User: A tryptophan sits in the CPWC motif of my target, NrdH-redoxin from Thermoplasmata. How does this 92-residue minibinder meet it?

Target sequence: MLRTDEVLSAKPLGEDGFSTGSSKVVIYTSEGCPWCARTKQYLKSKGVSFKEINVSKNPAAIQDMIRVSGQTGTPVTVIKGQAVVGFDTARLDALLG

Starting binder: SEFIVIVEVKDGKNRLYIYISPDGSNALMYSAVPSPEEKLKIYKKAVEELKKVLKENPDLSPKAKKIIEEAIEIFKEFIEELEEKLKKEKSQ

Structure prediction before any mutation:
């Protein structure tokens, strides 16, 4: 007899809780940021999993963003400890490869 | 890696900042706006300010014009989505 929680474990969660590697990609965003939208779309098109931190909703994260990027604007994409400032596909590709 | 503020949009206590790289190839934004109604107001002002930048600076590089024009179109999409959301909330 199968339990319902075993069947629910097949349900896609859509979170970073299922990761096949140790690498994580984090994108810092702000509310209504057009270039954040483009960066997320680009990462999705490359099949890259990422965690989004919206600094408009989580102001405490602003200090972390400044620490890794040296400035207050979004998007900031962090890959392998390196910050990519703005929508910069060349820099994203270099770090993703 | 240097960015210049091209727009500071004010609406009451709310602020929205748009930054562009010197060569116009890259841009950033910051905004801390708490409610959908306040977002709607400041996004509409952002569209008007970006249109003004295009009009008042005809010598902008093609890259700078393109990145600003793209931002205008994305803000318009956000505005449409917010208007629909607020309309549904009021009808309840």
């Amino acid at each position: 007899m199968l339990r319902t929680d075993e069947v629910l474990s097949a349900k896609p969660l859509g979170e970073d809780g299922f990761s096949t590697g140790s690498s994580k990609v984090v994108i810092y965003t702000s509310e209504g940021c057009p270039w954040c939208a483009r960066t997320k779309q680009y990462l999705k098109s490359k099949g890259v999993s990422f965690k989004e931190i919206n600094v408009s909703k989580n102001p405490a994260a602003i200090q972390d963003m400044i620490r890794v990027s040296g400035q207050t604007g979004t998007p900031v994409t962090v890959i392998k400890g390196q910050a990519v400032v703005g929508f910069d596909t060349a820099r994203l590709d270099a770090l993703l490869g | 890696s240097e960015f210049i503020v091209i727009v500071e949009v004010k609406d009451g206590k709310n602020r929205l900042y748009i930054y562009i790289s010197p060569d116009g190839s890259n841009a950033l934004m910051y905004s801390a706006v708490p409610s959908p109604e306040e977002k709607l107001k400041i996004y509409k002002k952002a569209v008007e300010e970006l249109k003004k930048v295009l009009k008042e600076n005809p010598d902008l590089s093609p890259k700078a014009k393109k990145i600003i024009e793209e931002a205008i179109e994305i803000f318009k999409e956000f505005i449409e989505e917010l208007e629909e959301k607020l309309k549904k909330e009021k009808s309840q």

Reply: Every structure and outcome here is a prediction, and none draws on binding measurements. That tryptophan, the target's W35, lies against the binder's I18, A27, M29, I67 and A71. The binder's third strand runs past the target's G73 and T74, while its second helix covers the target's P34.

User: In the first round, what do M to W at position 29 and K to Y at position 39 do to the binder?

Reply: The pair is computed to be strongly unfavorable. The binder's M29 nestles against the target's G32, C33 and W35, and K39, in the first helix, forms a salt bridge with target E31. The variant has no reliable placement, so crowding and lost charge are only possible causes. The starting design remains the parent, the best design so far.

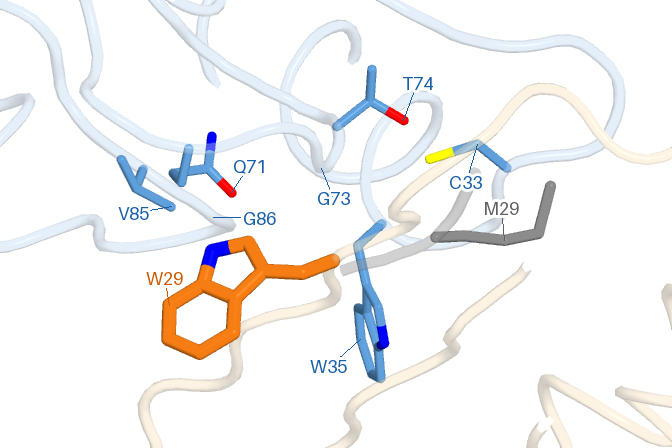
M to W at position 29, with the old side chain gray, the new one orange, and target residues including C33 and W35 blue. Throughout, dashed lines are the polar contacts of just the one model drawn; the text follows the consensus of the predictions, so the two can differ.

User: What about Y to L at position 19 with Y to M at position 43?

Reply: These are computed to be very unfavorable. The binder's Y19 only grazes the target, but its Y43 hydrogen-bonds to the backbone of target G32. Methionine lacks that hydroxyl, a plausible cost, though no dependable complex emerges and neither mutation is isolated.

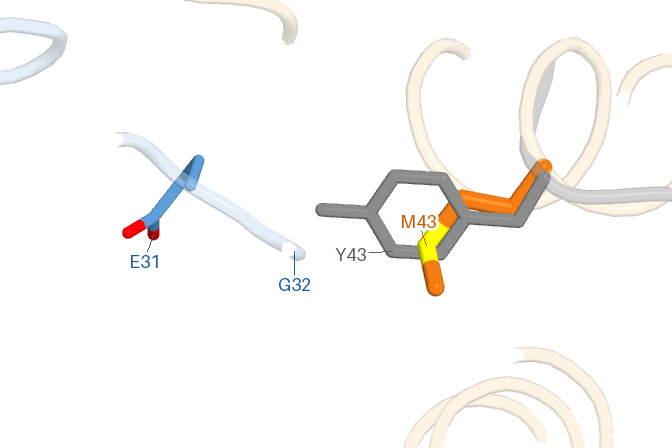
Y to M at position 43, overlaid on the parent's pose near target E31 and G32.

User: And I to M at position 67?

Reply: It is computed to be about neutral, so the parent stays. This second-helix residue keeps its contact with target W35 and, being longer, reaches target F87. Binder A27 also gains a backbone hydrogen bond to that phenylalanine, yet the added contacts bring no clear benefit.

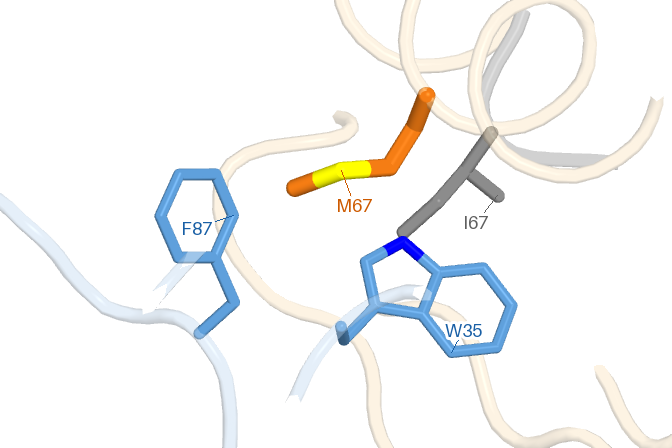
I to M at position 67, with target W35 and F87.

User: How does S to Q at position 31 fare?

Reply: That mutation is computed to be sharply unfavorable. The binder's S31, on the third strand, has a backbone hydrogen bond with target S56. Glutamine may be too long here, but the variant cannot be placed well enough to tell.

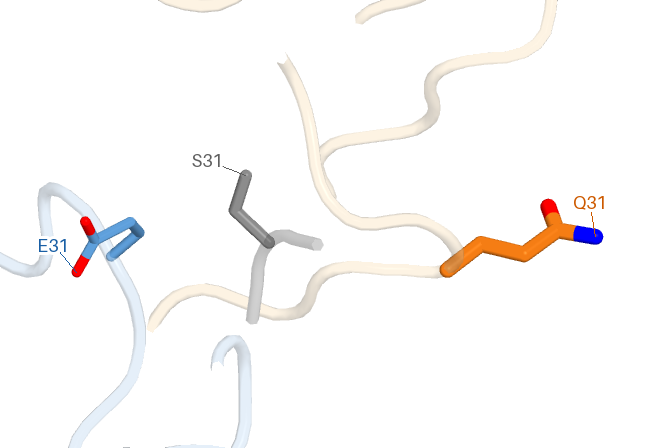
S to Q at position 31, overlaid on the parent's pose near target E31.

User: What of F to I at position 75?

Reply: It is computed to be unfavorable by a wide margin. The binder's F75 rests on target P34, and aromatic rings often pair well with proline. Branched isoleucine may fail to replace that flat face, although its own contacts are uncertain.

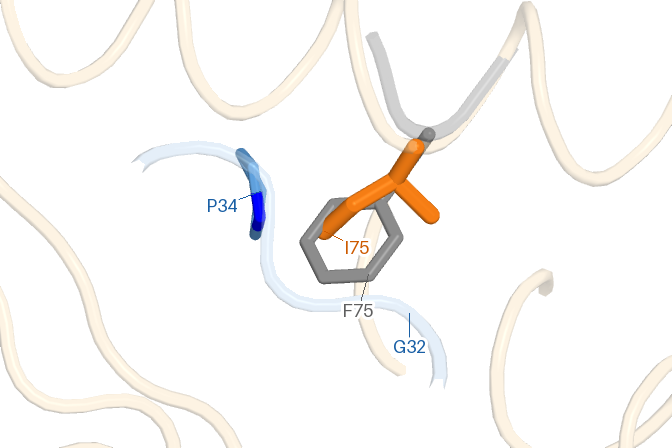
F to I at position 75, overlaid on the parent's pose near target G32 and P34.

User: And Y to R at position 30 with I to M at position 67?

Reply: Together they are computed to be strongly favorable, and both enter the parent. The binder's Y30 leans on the target's V55 and I62; R30 instead lies along target T72 and G73 and hydrogen-bonds to that threonine. Binder M67 again reaches target F87. Since that mutation alone is neutral, arginine probably drives the gain, perhaps with methionine's help. Its long chain and polar tip seem to suit this loop.

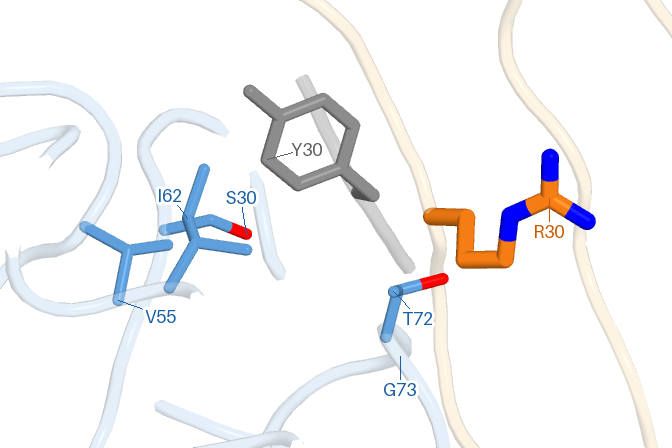
Y to R at position 30, with target V55, I62, T72 and G73.

User: What follows from N to F at position 26 and F to L at position 75?

Reply: The combination is computed to be highly unfavorable. The binder's N26, in a loop, hydrogen-bonds to the backbone of target V85 and F87, which a phenylalanine side chain cannot do. Leucine also removes the ring beside target P34. Either could explain why no convincing pose is found.

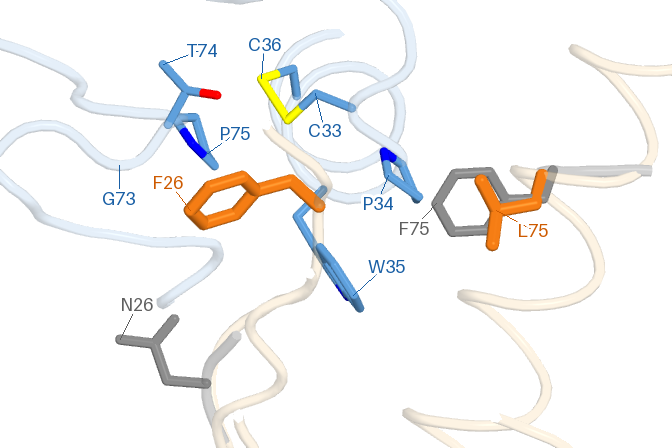
N to F at position 26 and F to L at position 75, overlaid on the parent's pose with target P34, W35 and T74.

User: How about L to T at position 28?

Reply: This is computed to be strongly unfavorable. In the parent, L28 on the third strand covers target G73 and G86. Threonine touches target G73, T74 and V85, while binder F3 loses target V85 and binder N26 loses target D88. A smaller, more polar side chain may seat this edge differently.

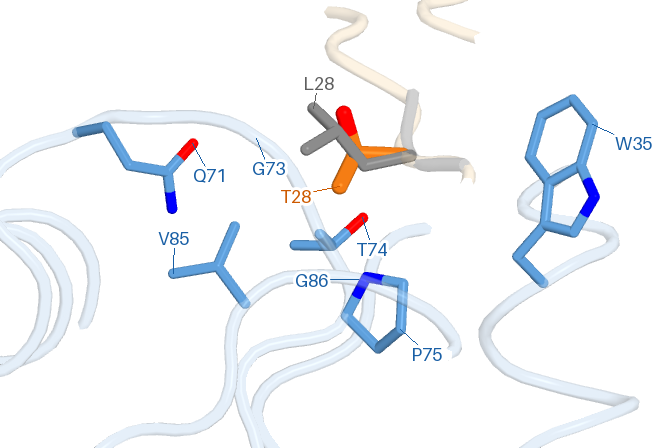
L to T at position 28, with target G73, T74, V85 and G86.

User: And L to A at position 28 with F to K at position 78?

Reply: They are computed to be very unfavorable. Alanine shortens the side chain over target G73, and lysine puts a charge where the binder's F78 covers target G32 and C33. Both plausibly sacrifice nonpolar packing, though the new arrangement is unresolved.

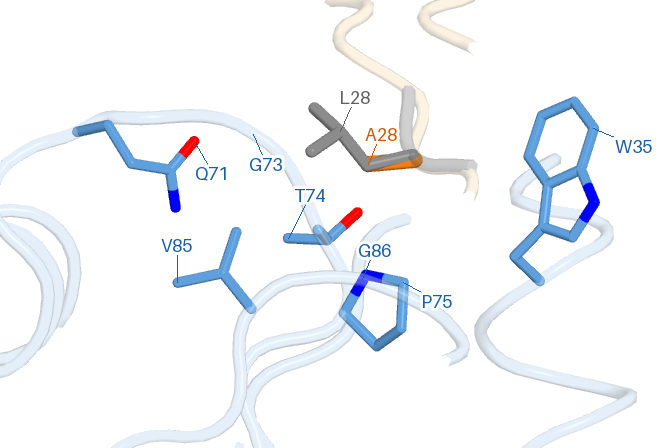
L to A at position 28, overlaid on the parent's pose near target G73 and G86.

User: What about L to V at position 28 with M to P at position 29?

Reply: This round is computed to be heavily unfavorable. The binder's M29 shares a backbone hydrogen bond with target T74. Proline lacks an amide hydrogen and tends to disrupt strands, while valine has less reach than leucine. Without a trustworthy pose, both explanations remain guesses.

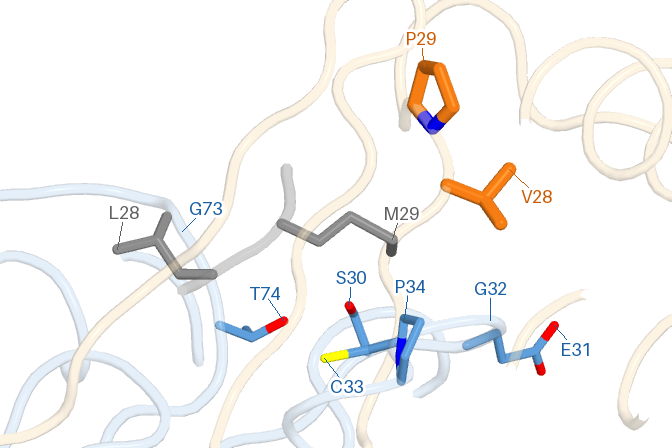
L to V at position 28 and M to P at position 29, overlaid on the parent's pose near target C33, G73 and T74.

User: What do F to W at position 3 and S to D at position 25 do?

Reply: Their effect is computed to be roughly neutral, and neither is kept. The binder's F3 rests on target V85, whereas tryptophan only skims it. Binder residue 25 brushes target F87 either way. These loop positions appear peripheral.

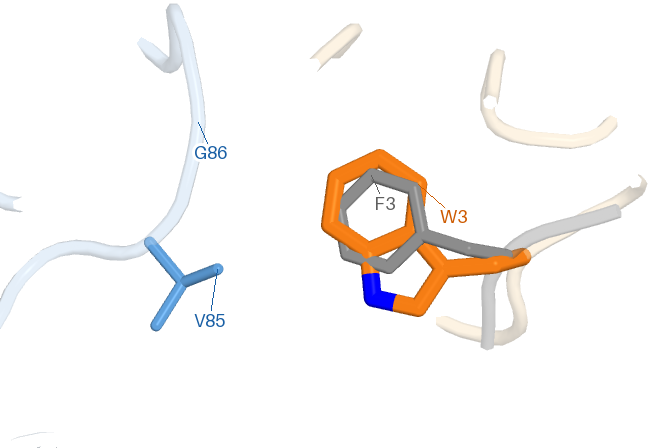
F to W at position 3, with target V85 and G86.

User: And L to F at position 28 with F to M at position 78?

Reply: That pairing is computed to be strongly unfavorable. The binder's F28 keeps target G73 and G86 and adds V85, but its M78 lacks the contact with target C33. Binder F3 also leaves target V85, and binder Y43 loses its hydrogen bond to target G32, suggesting a disturbance across the interface.

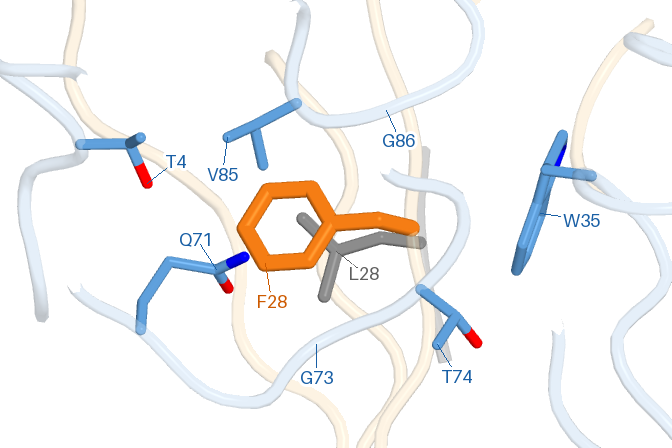
L to F at position 28, with target G73, V85 and G86.

User: How do L to S at position 28 and M to L at position 29 fare?

Reply: They are computed to be sharply unfavorable. Serine offers little nonpolar surface to target G73, and branched leucine may fit against target C33 less readily than flexible methionine. The modelled complex is too uncertain to check either idea.

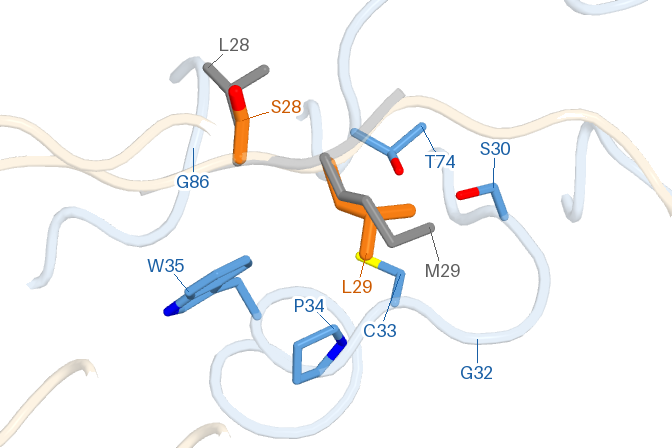
M to L at position 29 and L to S at position 28, with target G32, C33, W35 and T74.

User: What about N to I at position 26?

Reply: On its own, it is computed to be highly unfavorable. Isoleucine is close to asparagine in size but has no side-chain amide for the backbone of target V85 and F87. No firm placement results, which suggests those hydrogen bonds help anchor the binder.

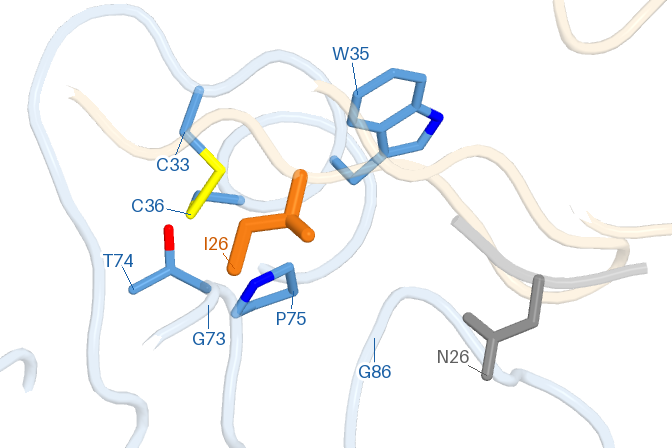
N to I at position 26, overlaid on the parent's pose with target W35, P75 and G86.

User: And A to K at position 32?

Reply: The mutation is computed to be favorable and joins the parent. Neither alanine nor lysine at this third-strand position keeps a lasting contact with the target, so the contacts do not explain the gain.

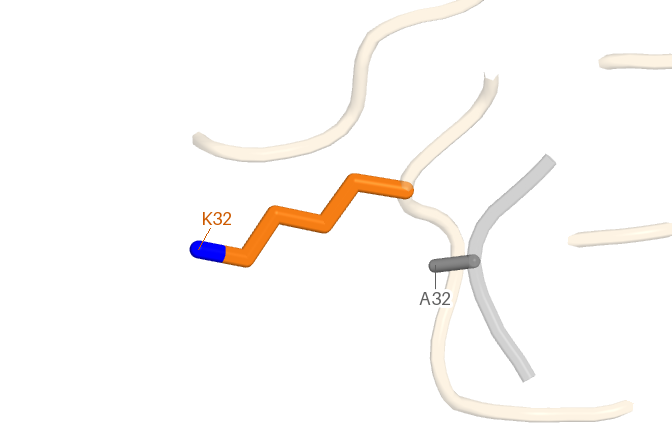
A to K at position 32, with no target residue near enough to draw.

User: What of Y to K at position 19 with I to V at position 74?

Reply: These are computed to be unfavorable. The binder's I74 spans target P34 and R38, while the shorter valine reaches only the proline. Lysine loses the tyrosine's faint touch on target D5, and binder F78 leaves target C33. Thinner packing may outweigh a new hydrogen bond from binder Y43 to the backbone of target E31.

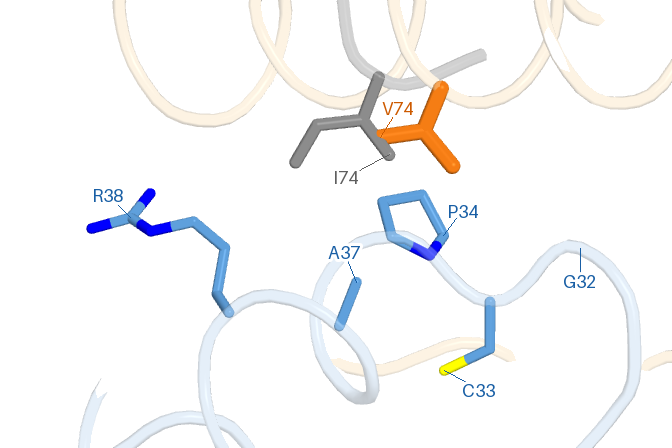
I to V at position 74, with target P34 and R38.

User: How about S to Y at position 25?

Reply: It is computed to be very unfavorable. The binder's S25 hardly meets target F87, so lost contact explains little, and the variant has no settled pose. Since aspartate is tolerated in an earlier pair, tyrosine's bulk may be the trouble in this loop.

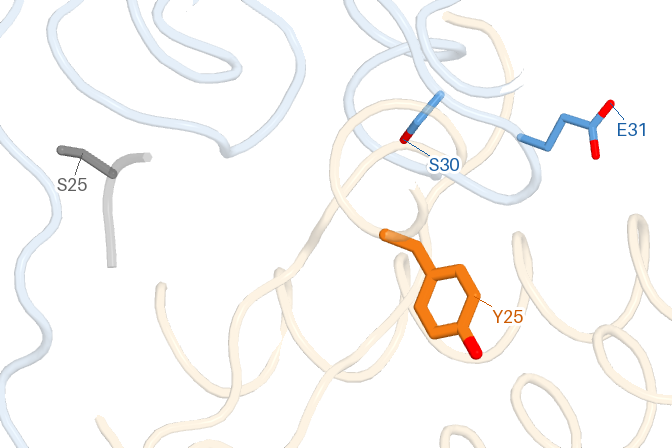
S to Y at position 25, overlaid on the parent's pose with target S30 and E31.

User: And A to G at position 71 with L to E at position 86?

Reply: The pair is computed to be favorable, and both second-helix mutations carry forward. The binder's A71 sits against target P34 and W35, which glycine merely grazes, and binder M29 loses its contact with that tryptophan. Binder residue 86 has no persistent target contact either way. The contacts do not account for this gain, and neither mutation can be credited alone.

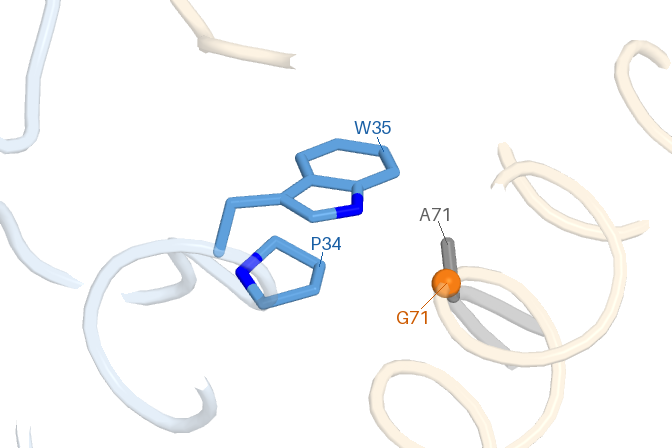
A to G at position 71, with target P34 and W35.

User: What does L to T at position 28 do in this parent?

Reply: Once more it is computed to be strongly unfavorable. Threonine keeps target G73 and adds T74, but binder A27 loses its backbone hydrogen bond with target F87. The binder's N26 and R30 also lose contact with target D88 and G73, respectively. Leucine seems to hold its neighbors in position.

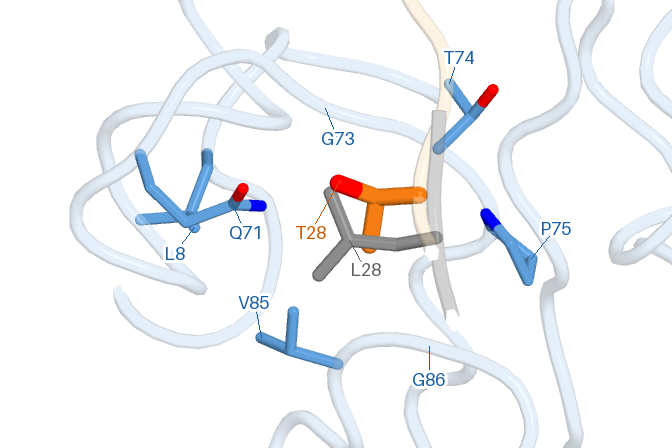
L to T at position 28, with target G73, T74 and V85.

User: Which design comes out best overall?

Reply: The best carries Y to R at position 30, A to K at position 32, I to M at position 67, A to G at position 71 and L to E at position 86. Against the start, this set is computed to be strongly favorable, and its interface is predicted with confidence.

Final binder: SEFIVIVEVKDGKNRLYIYISPDGSNALMRSKVPSPEEKLKIYKKAVEELKKVLKENPDLSPKAKKMIEEGIEIFKEFIEELEEKEKKEKSQ

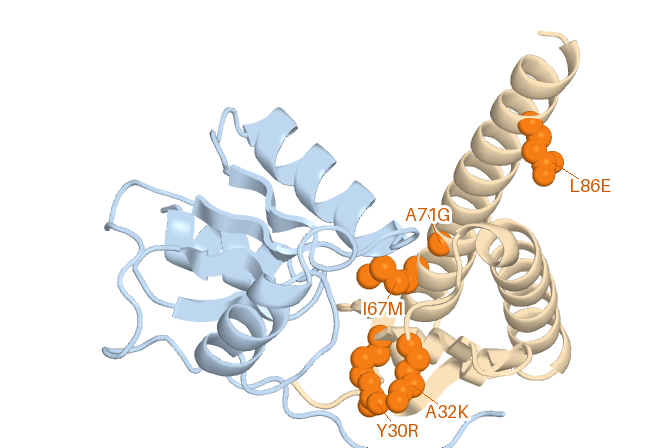
The final complex, with the target pale blue, the binder pale orange and side chains that differ from the start as orange spheres.

User: So what does this target want from a binder?

Reply: The predictions favor a binder loop and strand fitted closely to the target's backbone. That means asparagine at position 26 to hydrogen-bond with target V85 and F87, leucine at 28 over target G73, methionine at 29 against target G32 and C33, and arginine at 30 reaching target T72. The backbones of binder A27 and M29 pair with target F87 and T74.

Around the CPWC motif, they favor nonpolar cover: the binder's I18 and M67 on target W35, and its I74, F75 and F78 on target P34. At the rim, binder Y43 hydrogen-bonds to target G32, while the binder's K39 and E70 form salt bridges with target E31 and R38.

The clearest things to avoid, from single mutations, are isoleucine at 26 or 75, threonine at 28, tyrosine at 25 and glutamine at 31. Replacements at 29, 39, 43, 74 and 78 are also disfavored, though they appear only in pairs. Every variant that gives up the binder's L28 is computed to be strongly unfavorable, even when its replacement makes new contacts.